The target was a bacterial DUF3870 domain-containing protein.

Target sequence: MYDKDTVYIVGHGRTSSDNAITHHYKIFFISFVVKIETTEIIDLECSATVDITKKFVHSLFIGKKLGEFDEEIEEEIKRRYFGSSQRAIIVAYKDGVKKFNECKQRYYDQ

Starting minibinder sequence: GPAEEEEKEDLEDEIMLPFADLIQAAQEAGNTALAARLNREMNKQLTEADKNVGAARQVYKELPKLIAFFKRILANQ

Computed backbone of the complex, before any changes:
């Protein structure tokens, strides 16, 4: 399905339940499929359970680049995503950028 | 204050991230028991860190030793 010139990157974030009885931390993540040479995100899915949430998060990142942290993407998330996982999405994006650059550095460093 | 609460949230993210990496590695290795153990430990650490910024700082300070311990367990699978 995905071309051999793509890589799979998982960026992690955190969500928490602000429950007076129990306080549980869950790992949120975004799985990215990225073209190694162009850094283009050609597919992605987040760990949210609601399909509309998955689709909306997909729309924020599809066709964007994972090669560096783009503050415009962060600002768009803040402007348009009003769910409790907003911070988790930003952190997962930042972690994804970090992991992609580590992967790319190893790929091109001989 | 607001600055301390922001620091606590940042530290909680920094505490979570190495656990997330280890949990993923345990799952990919098929070690569901270790993945479950790591998840419980992560929640223990985050629960402590959430008490106040001082607790978060202390959890973060001790985190490298704890993560190194679990890395050795994972490597010995």
């Amino acid at each position: 399905m995905y071309d051999k010139d793509t890589v799979y990157i998982v960026g992690h974030g955190r969500t928490s339940s602000d429950n007076a009885i129990t306080h549980h931390y869950k790992i949120f993540f975004i799985s990215f499929v990225v073209k190694i040479e162009t850094t283009e995100i050609i597919d992605l899915e987040c760990s949210a359970t609601v399909d509309i949430t998955k689709k909306f998060v997909h729309s924020l990142f599809i066709g964007k680049k994972l090669g560096e942290f783009d503050e415009e993407i962060e600002e768009e998330i803040k402007r348009r995503y009003f769910g409790s996982s907003q911070r988790a999405i930003i952190v997962a994006y930042k972690d994804g950028v970090k992991k992609f650059n580590e992967c790319k550095q190893r790929y091109y460093d001989q | 204050g607001p600055a301390e609460e922001e620091e606590k949230e940042d530290l909680e993210d920094e505490i979570m991230l190495p656990f997330a990496d280890l949990i993923q590695a345990a799952q990919e290795a098929g070690n569901t028991a270790l993945a479950a153990r790591l998840n419980r430990e992560m929640n223990k650490q985050l629960t402590e860190a959430d008490k106040n910024v001082g607790a978060a700082r202390q959890v973060y300070k001790e985190l490298p030793k704890l993560i190194a311990f679990f890395k050795r367990i994972l490597a010995n699978q």

Every structure and outcome here reflects a computational prediction of the interface, and none was measured in a lab.

The first mutant, M16F, ranked better than the starting design and became the parent, the design on which further substitutions were made. In binder helix 1, M16 had lain against the target strand at H12, G13 and R14. F16 kept those contacts and also reached target I27, while binder L17 gained packing on target V91 and binder Q24 on target H12. The broad, rigid ring probably filled this surface more completely than methionine.

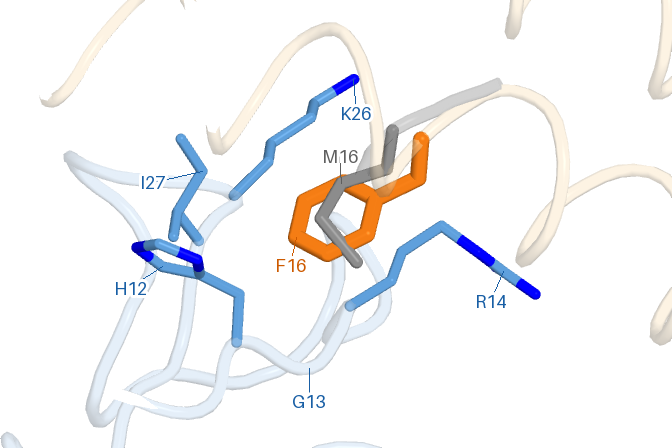
M16F near target H12, G13, R14 and I27, with the old side chain gray, the new one orange and target residues blue. In every panel, a dashed line is a polar contact in that particular model; the description keeps to bonds found in a majority of the models.

D10K/D13T was predicted to be highly damaging. In the parent, both helix 1 aspartates formed salt bridges with target R87, and D13 also paired with target R14 and touched V91. The mutant could not be placed reliably on the target. Removing both acids and adding a positive charge near arginines was a likely cause, though the two substitutions were not separated.

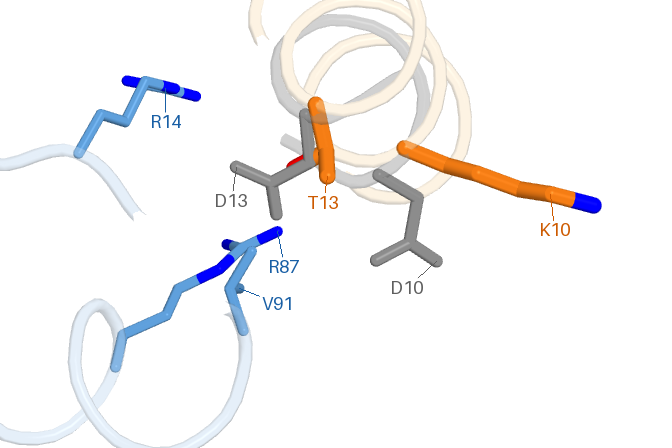
D10K/D13T with target R14, R87 and V91.

E12L/F16Y ranked worse than the parent. At binder position 12, a salt bridge with target R14 gave way to simple packing. Y16 stayed on the target strand and hydrogen-bonded to the backbone of G13, but no longer reached I27. Either loss could have mattered, and the new hydrogen bond apparently did not compensate.

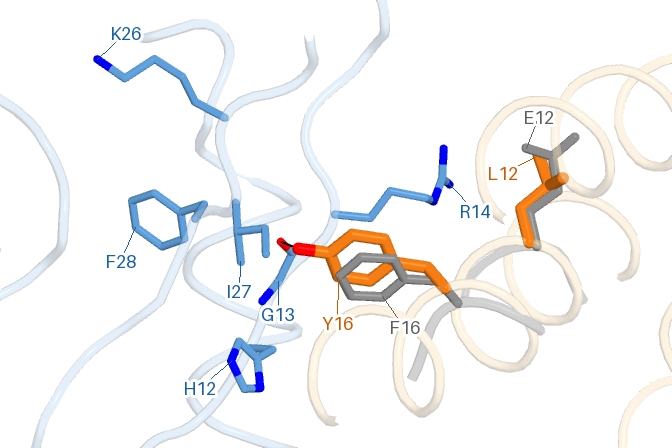
E12L/F16Y beside target H12, G13, R14 and I27.

The D21N mutant was expected to be a weaker binder. D21, in helix 1, had formed a salt bridge with target K99 while lying close to the like charge of target D95. The amide removed that repulsion but kept only a hydrogen bond to K99. Packing on target R14 also shifted, with binder E12 gaining it and L46 losing it. The salt bridge may have been worth more than the repulsion cost.

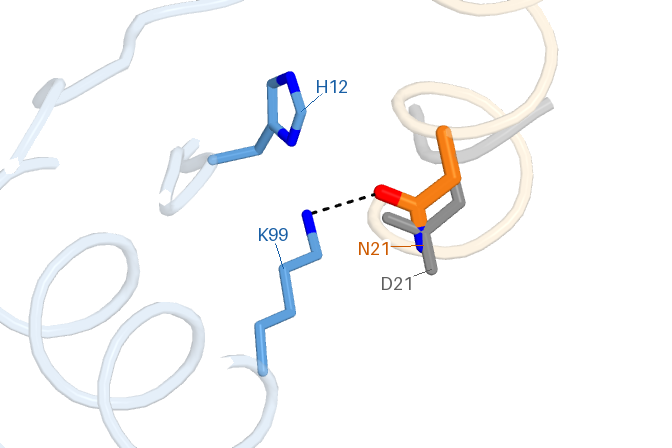
D21N with target H12 and K99.

L17Y ranked far worse. The helix 1 leucine had nestled between H12 on the target strand and V91 and D95 on the target helix, whereas tyrosine gave no dependable binding arrangement. That space was probably too tight for a long, rigid ring.

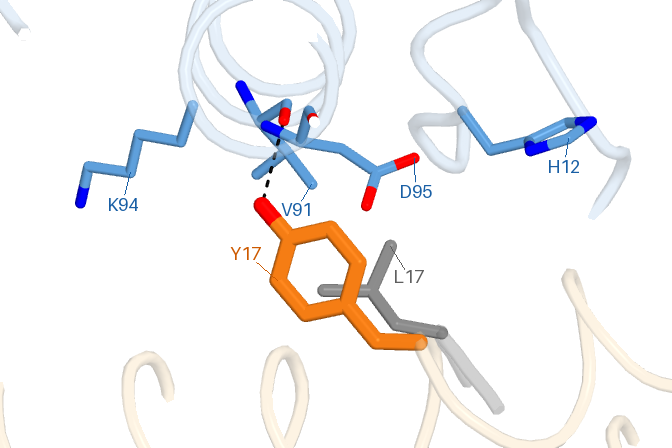
L17Y among target H12, V91, K94 and D95.

A20Q, one turn further along helix 1, was predicted to be damaging. Alanine had touched target H12, and glutamine extended to I27 as well. However, binder F16 lost its contact with target H12, binder L17 with target V91, and binder I23 with target I27. The longer side chain seemed to gain its reach by crowding its neighbours off the surface.

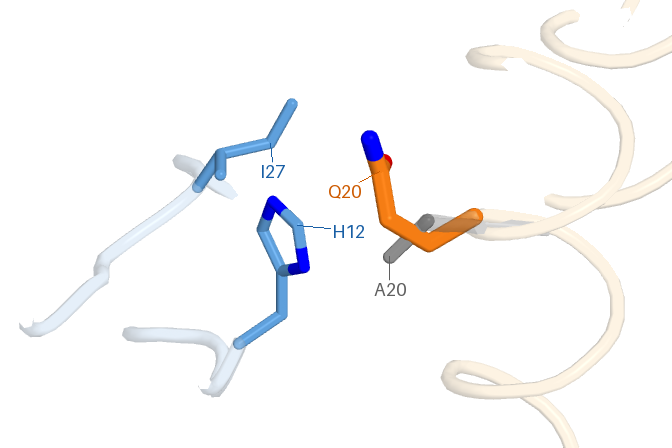
A20Q beside target H12 and I27.

E12Q/Q24E was predicted to be advantageous, and both substitutions joined M16F in the parent. Binder Q12 rested against target R14 in place of the former salt bridge, while binder E24 still packed on target H12 but lost the hydrogen bond to it. These contacts did not explain the gain, and neither substitution could be credited alone. The result did suggest that the salt bridge from position 12 was dispensable.

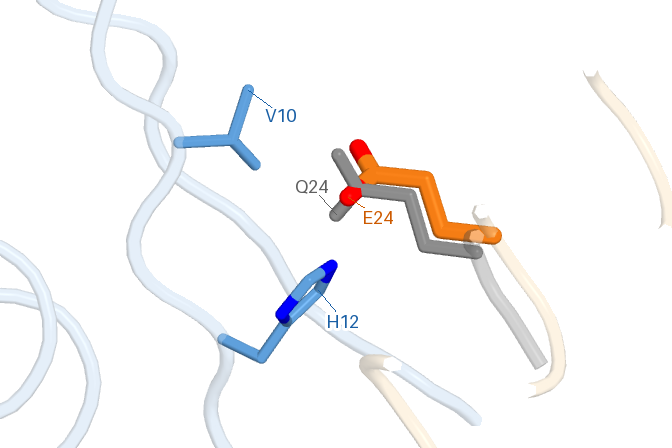
The Q24E substitution with target V10 and H12.

With F16V, the design was expected to be a much weaker binder. Of the target residues under the phenylalanine ring, valine retained only R14, giving up H12, G13 and I27. Binder L17 also came away from target V91, and binder I23 from target I27, although binder M42 now reached I27. A short, branched side chain appeared unable to span the patch, despite being hydrophobic.

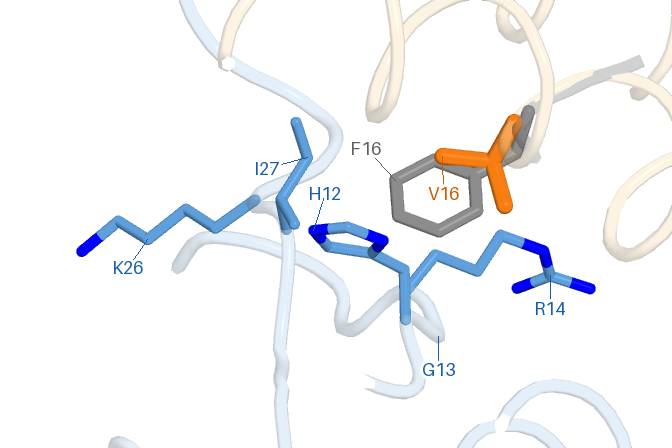
F16V near target H12, G13, R14 and I27.

D13S/L17R ranked far below the parent, and the modelled complex was too uncertain to read contacts from. Serine removed the charge that had paired with target R14 and R87. Arginine put a long, charged side chain where leucine had fitted against target H12, V91 and D95. Either change could plausibly have disrupted the interface.

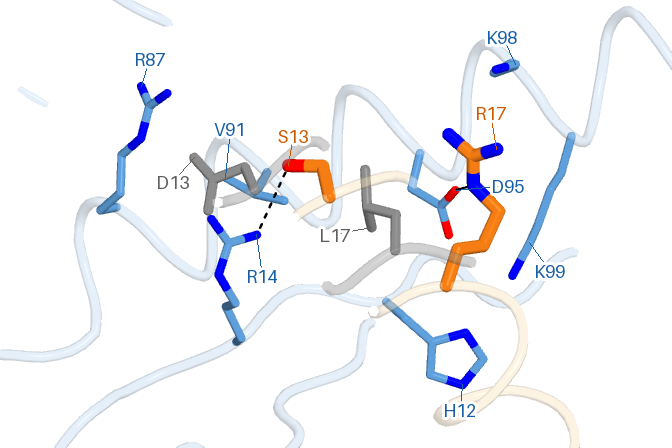
D13S/L17R with target H12, R14, R87, V91 and D95.

D10E was predicted to be tolerated, ranking about level with the parent, and was not carried forward. Binder D10 had formed a salt bridge with target R87, which the longer glutamate only grazed. That bridge therefore seemed to contribute little, at least while the position remained acidic.

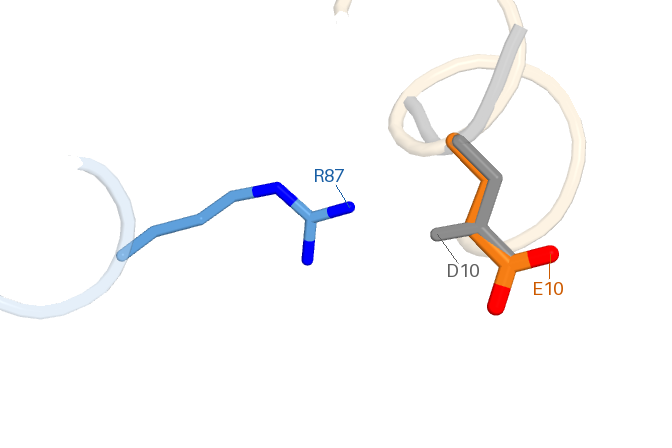
D10E beside target R87.

In binder helix 2, L46Y was predicted to be severely damaging. Leucine had packed against target R14 and Y25, but the mutant had no well-defined position on the target. As at binder position 17, a bulkier ring with a polar tip may not have fitted the space that leucine occupied.

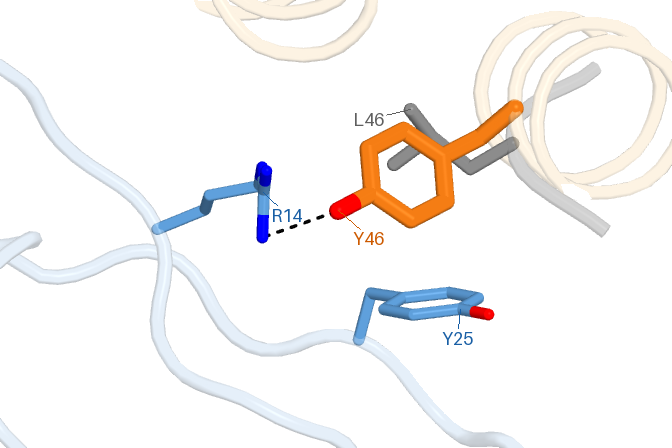
L46Y with target R14 and Y25.

F16M/T47A ranked much worse. Back at methionine, binder position 16 held on to target H12, G13 and R14 but lost I27. The surrounding changes matched those of F16V: binder L17 left target V91, and binder M42 replaced I23 against target I27. Position 47 in helix 2 only skimmed target H23 and Y25, before and after. The earlier mutants pointed to loss of the ring as the likelier cause, although a cost from T47A could not be excluded.

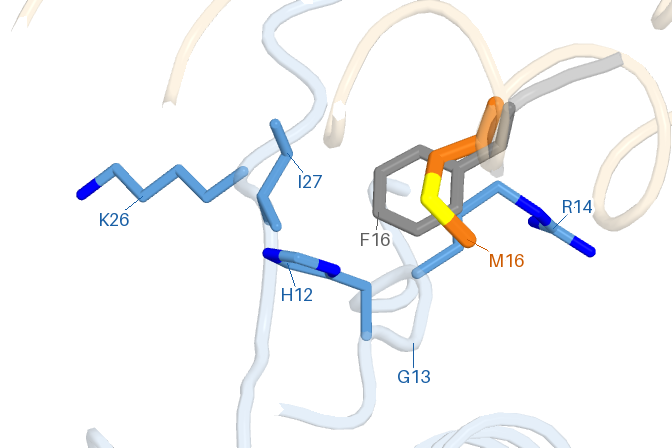
The F16M substitution near target H12, G13, R14 and I27.

A far weaker binder was expected from M42R. Both side chains at this helix 2 position made only glancing contact with target Y25 and I27, and the losses appeared elsewhere. Binder F16 separated from target H12, binder I23 left target I27, and binder N43 lost its hydrogen bond to the backbone of target Y25. A large charged group at the rim may have disturbed the seating of both helices.

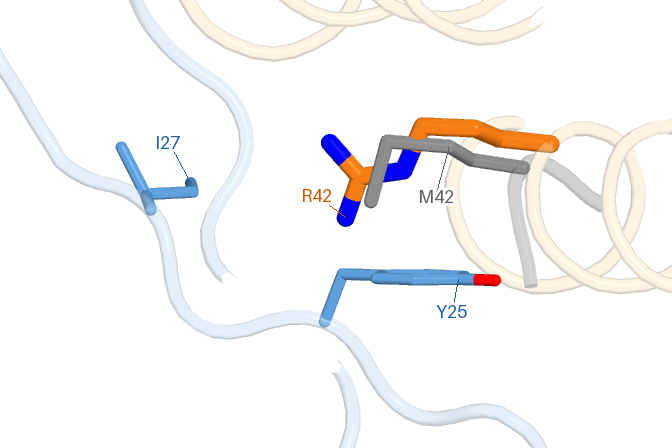
M42R beside target Y25 and I27.

F16Q/N43V was predicted to be strongly damaging, with no trustworthy placement of the binder. Glutamine replaced the ring that had covered target H12, G13, R14 and I27 with a flexible polar group. Valine, in helix 2, lacked the amide needed for a side-chain hydrogen bond to the backbone of target Y25. Both helices probably lost an anchor, but their shares in the result were unknown.

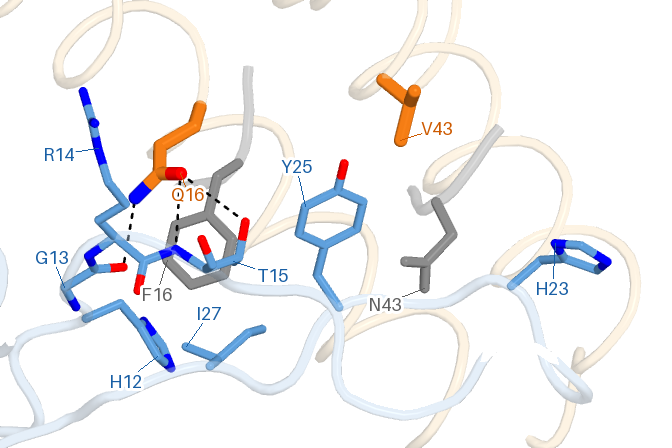
F16Q/N43V with target H12, G13, R14, Y25 and I27.

T32S ranked better and was added to the parent. Neither threonine nor serine at this helix 2 position touched the target consistently, so direct contacts offered no explanation. An effect on the binder's own conformation was possible but remained a guess.

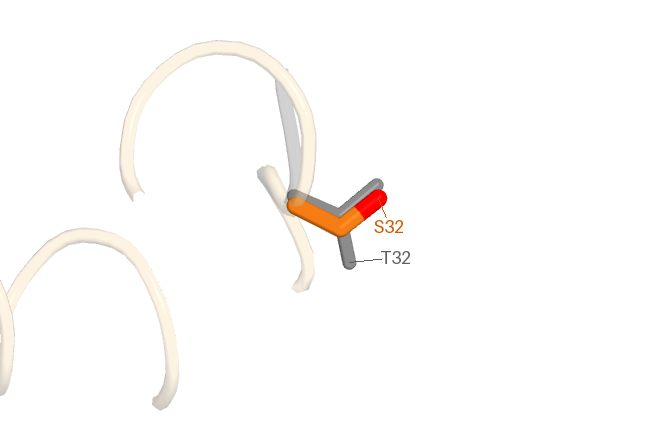
T32S, with no target residue near enough to be shown.

The D13Y mutant ranked far worse than that parent. Binder D13 had bridged target R14 and R87 while resting on V91, and with tyrosine there the model could not settle on a reliable complex. This substitution stood alone and agreed with the double mutants containing D13T and D13S. A compact acid seemed important between the two arginines, although the bulk of tyrosine may also have contributed.

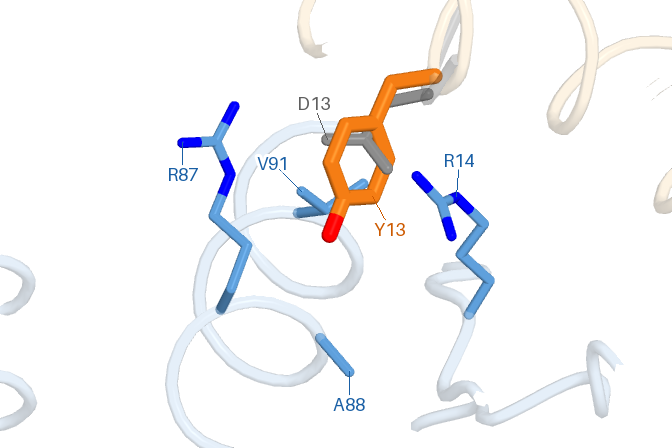
D13Y among target R14, R87, A88 and V91.

The best design overall carried E12Q/M16F/Q24E/T32S. It ranked far better than the starting design, and its interface was predicted with confidence.

Final sequence: GPAEEEEKEDLQDEIFLPFADLIEAAQEAGNSALAARLNREMNKQLTEADKNVGAARQVYKELPKLIAFFKRILANQ

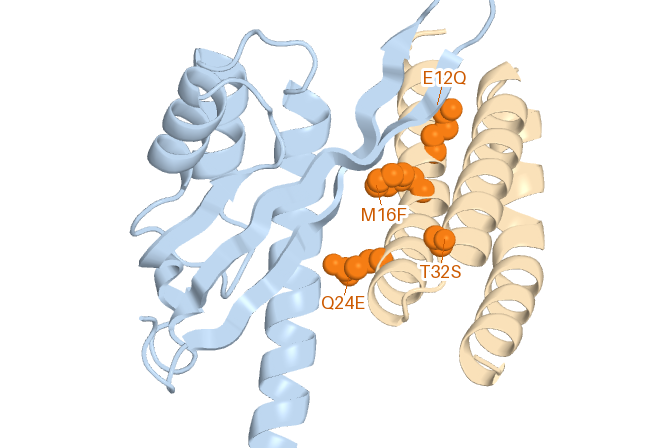
The final complex, with the target pale blue, the binder pale orange and side chains that differ from the start as orange spheres.

Taken together, the predictions favored a binder with closely fitted hydrophobic side chains flanked by acids. At the centre, phenylalanine at binder position 16 covered target H12, G13, R14 and I27, and designs with methionine, valine, tyrosine or glutamine there all ranked lower, the last two only tested alongside another substitution. Leucine suited position 17, against target H12, V91 and D95, and position 46, against target R14 and Y25. A small alanine at position 20 appeared to leave room for its neighbours, including binder I23 on target I27.

Among polar residues, the predictions favored aspartate at binder position 13, between target R14 and R87, and at position 21, facing target K99. Binder E9 also paired with target R14, and binder N43 hydrogen-bonded to the backbone of target Y25, though neither was tested alone. Position 10 accepted either acid, and Q12 with E24 was favored as a pair. The changes to avoid were removing the charge at 13 or 21, giving up the phenylalanine at 16, placing tyrosine at 17 or 46, enlarging position 20 to glutamine, and putting arginine at the rim at 42.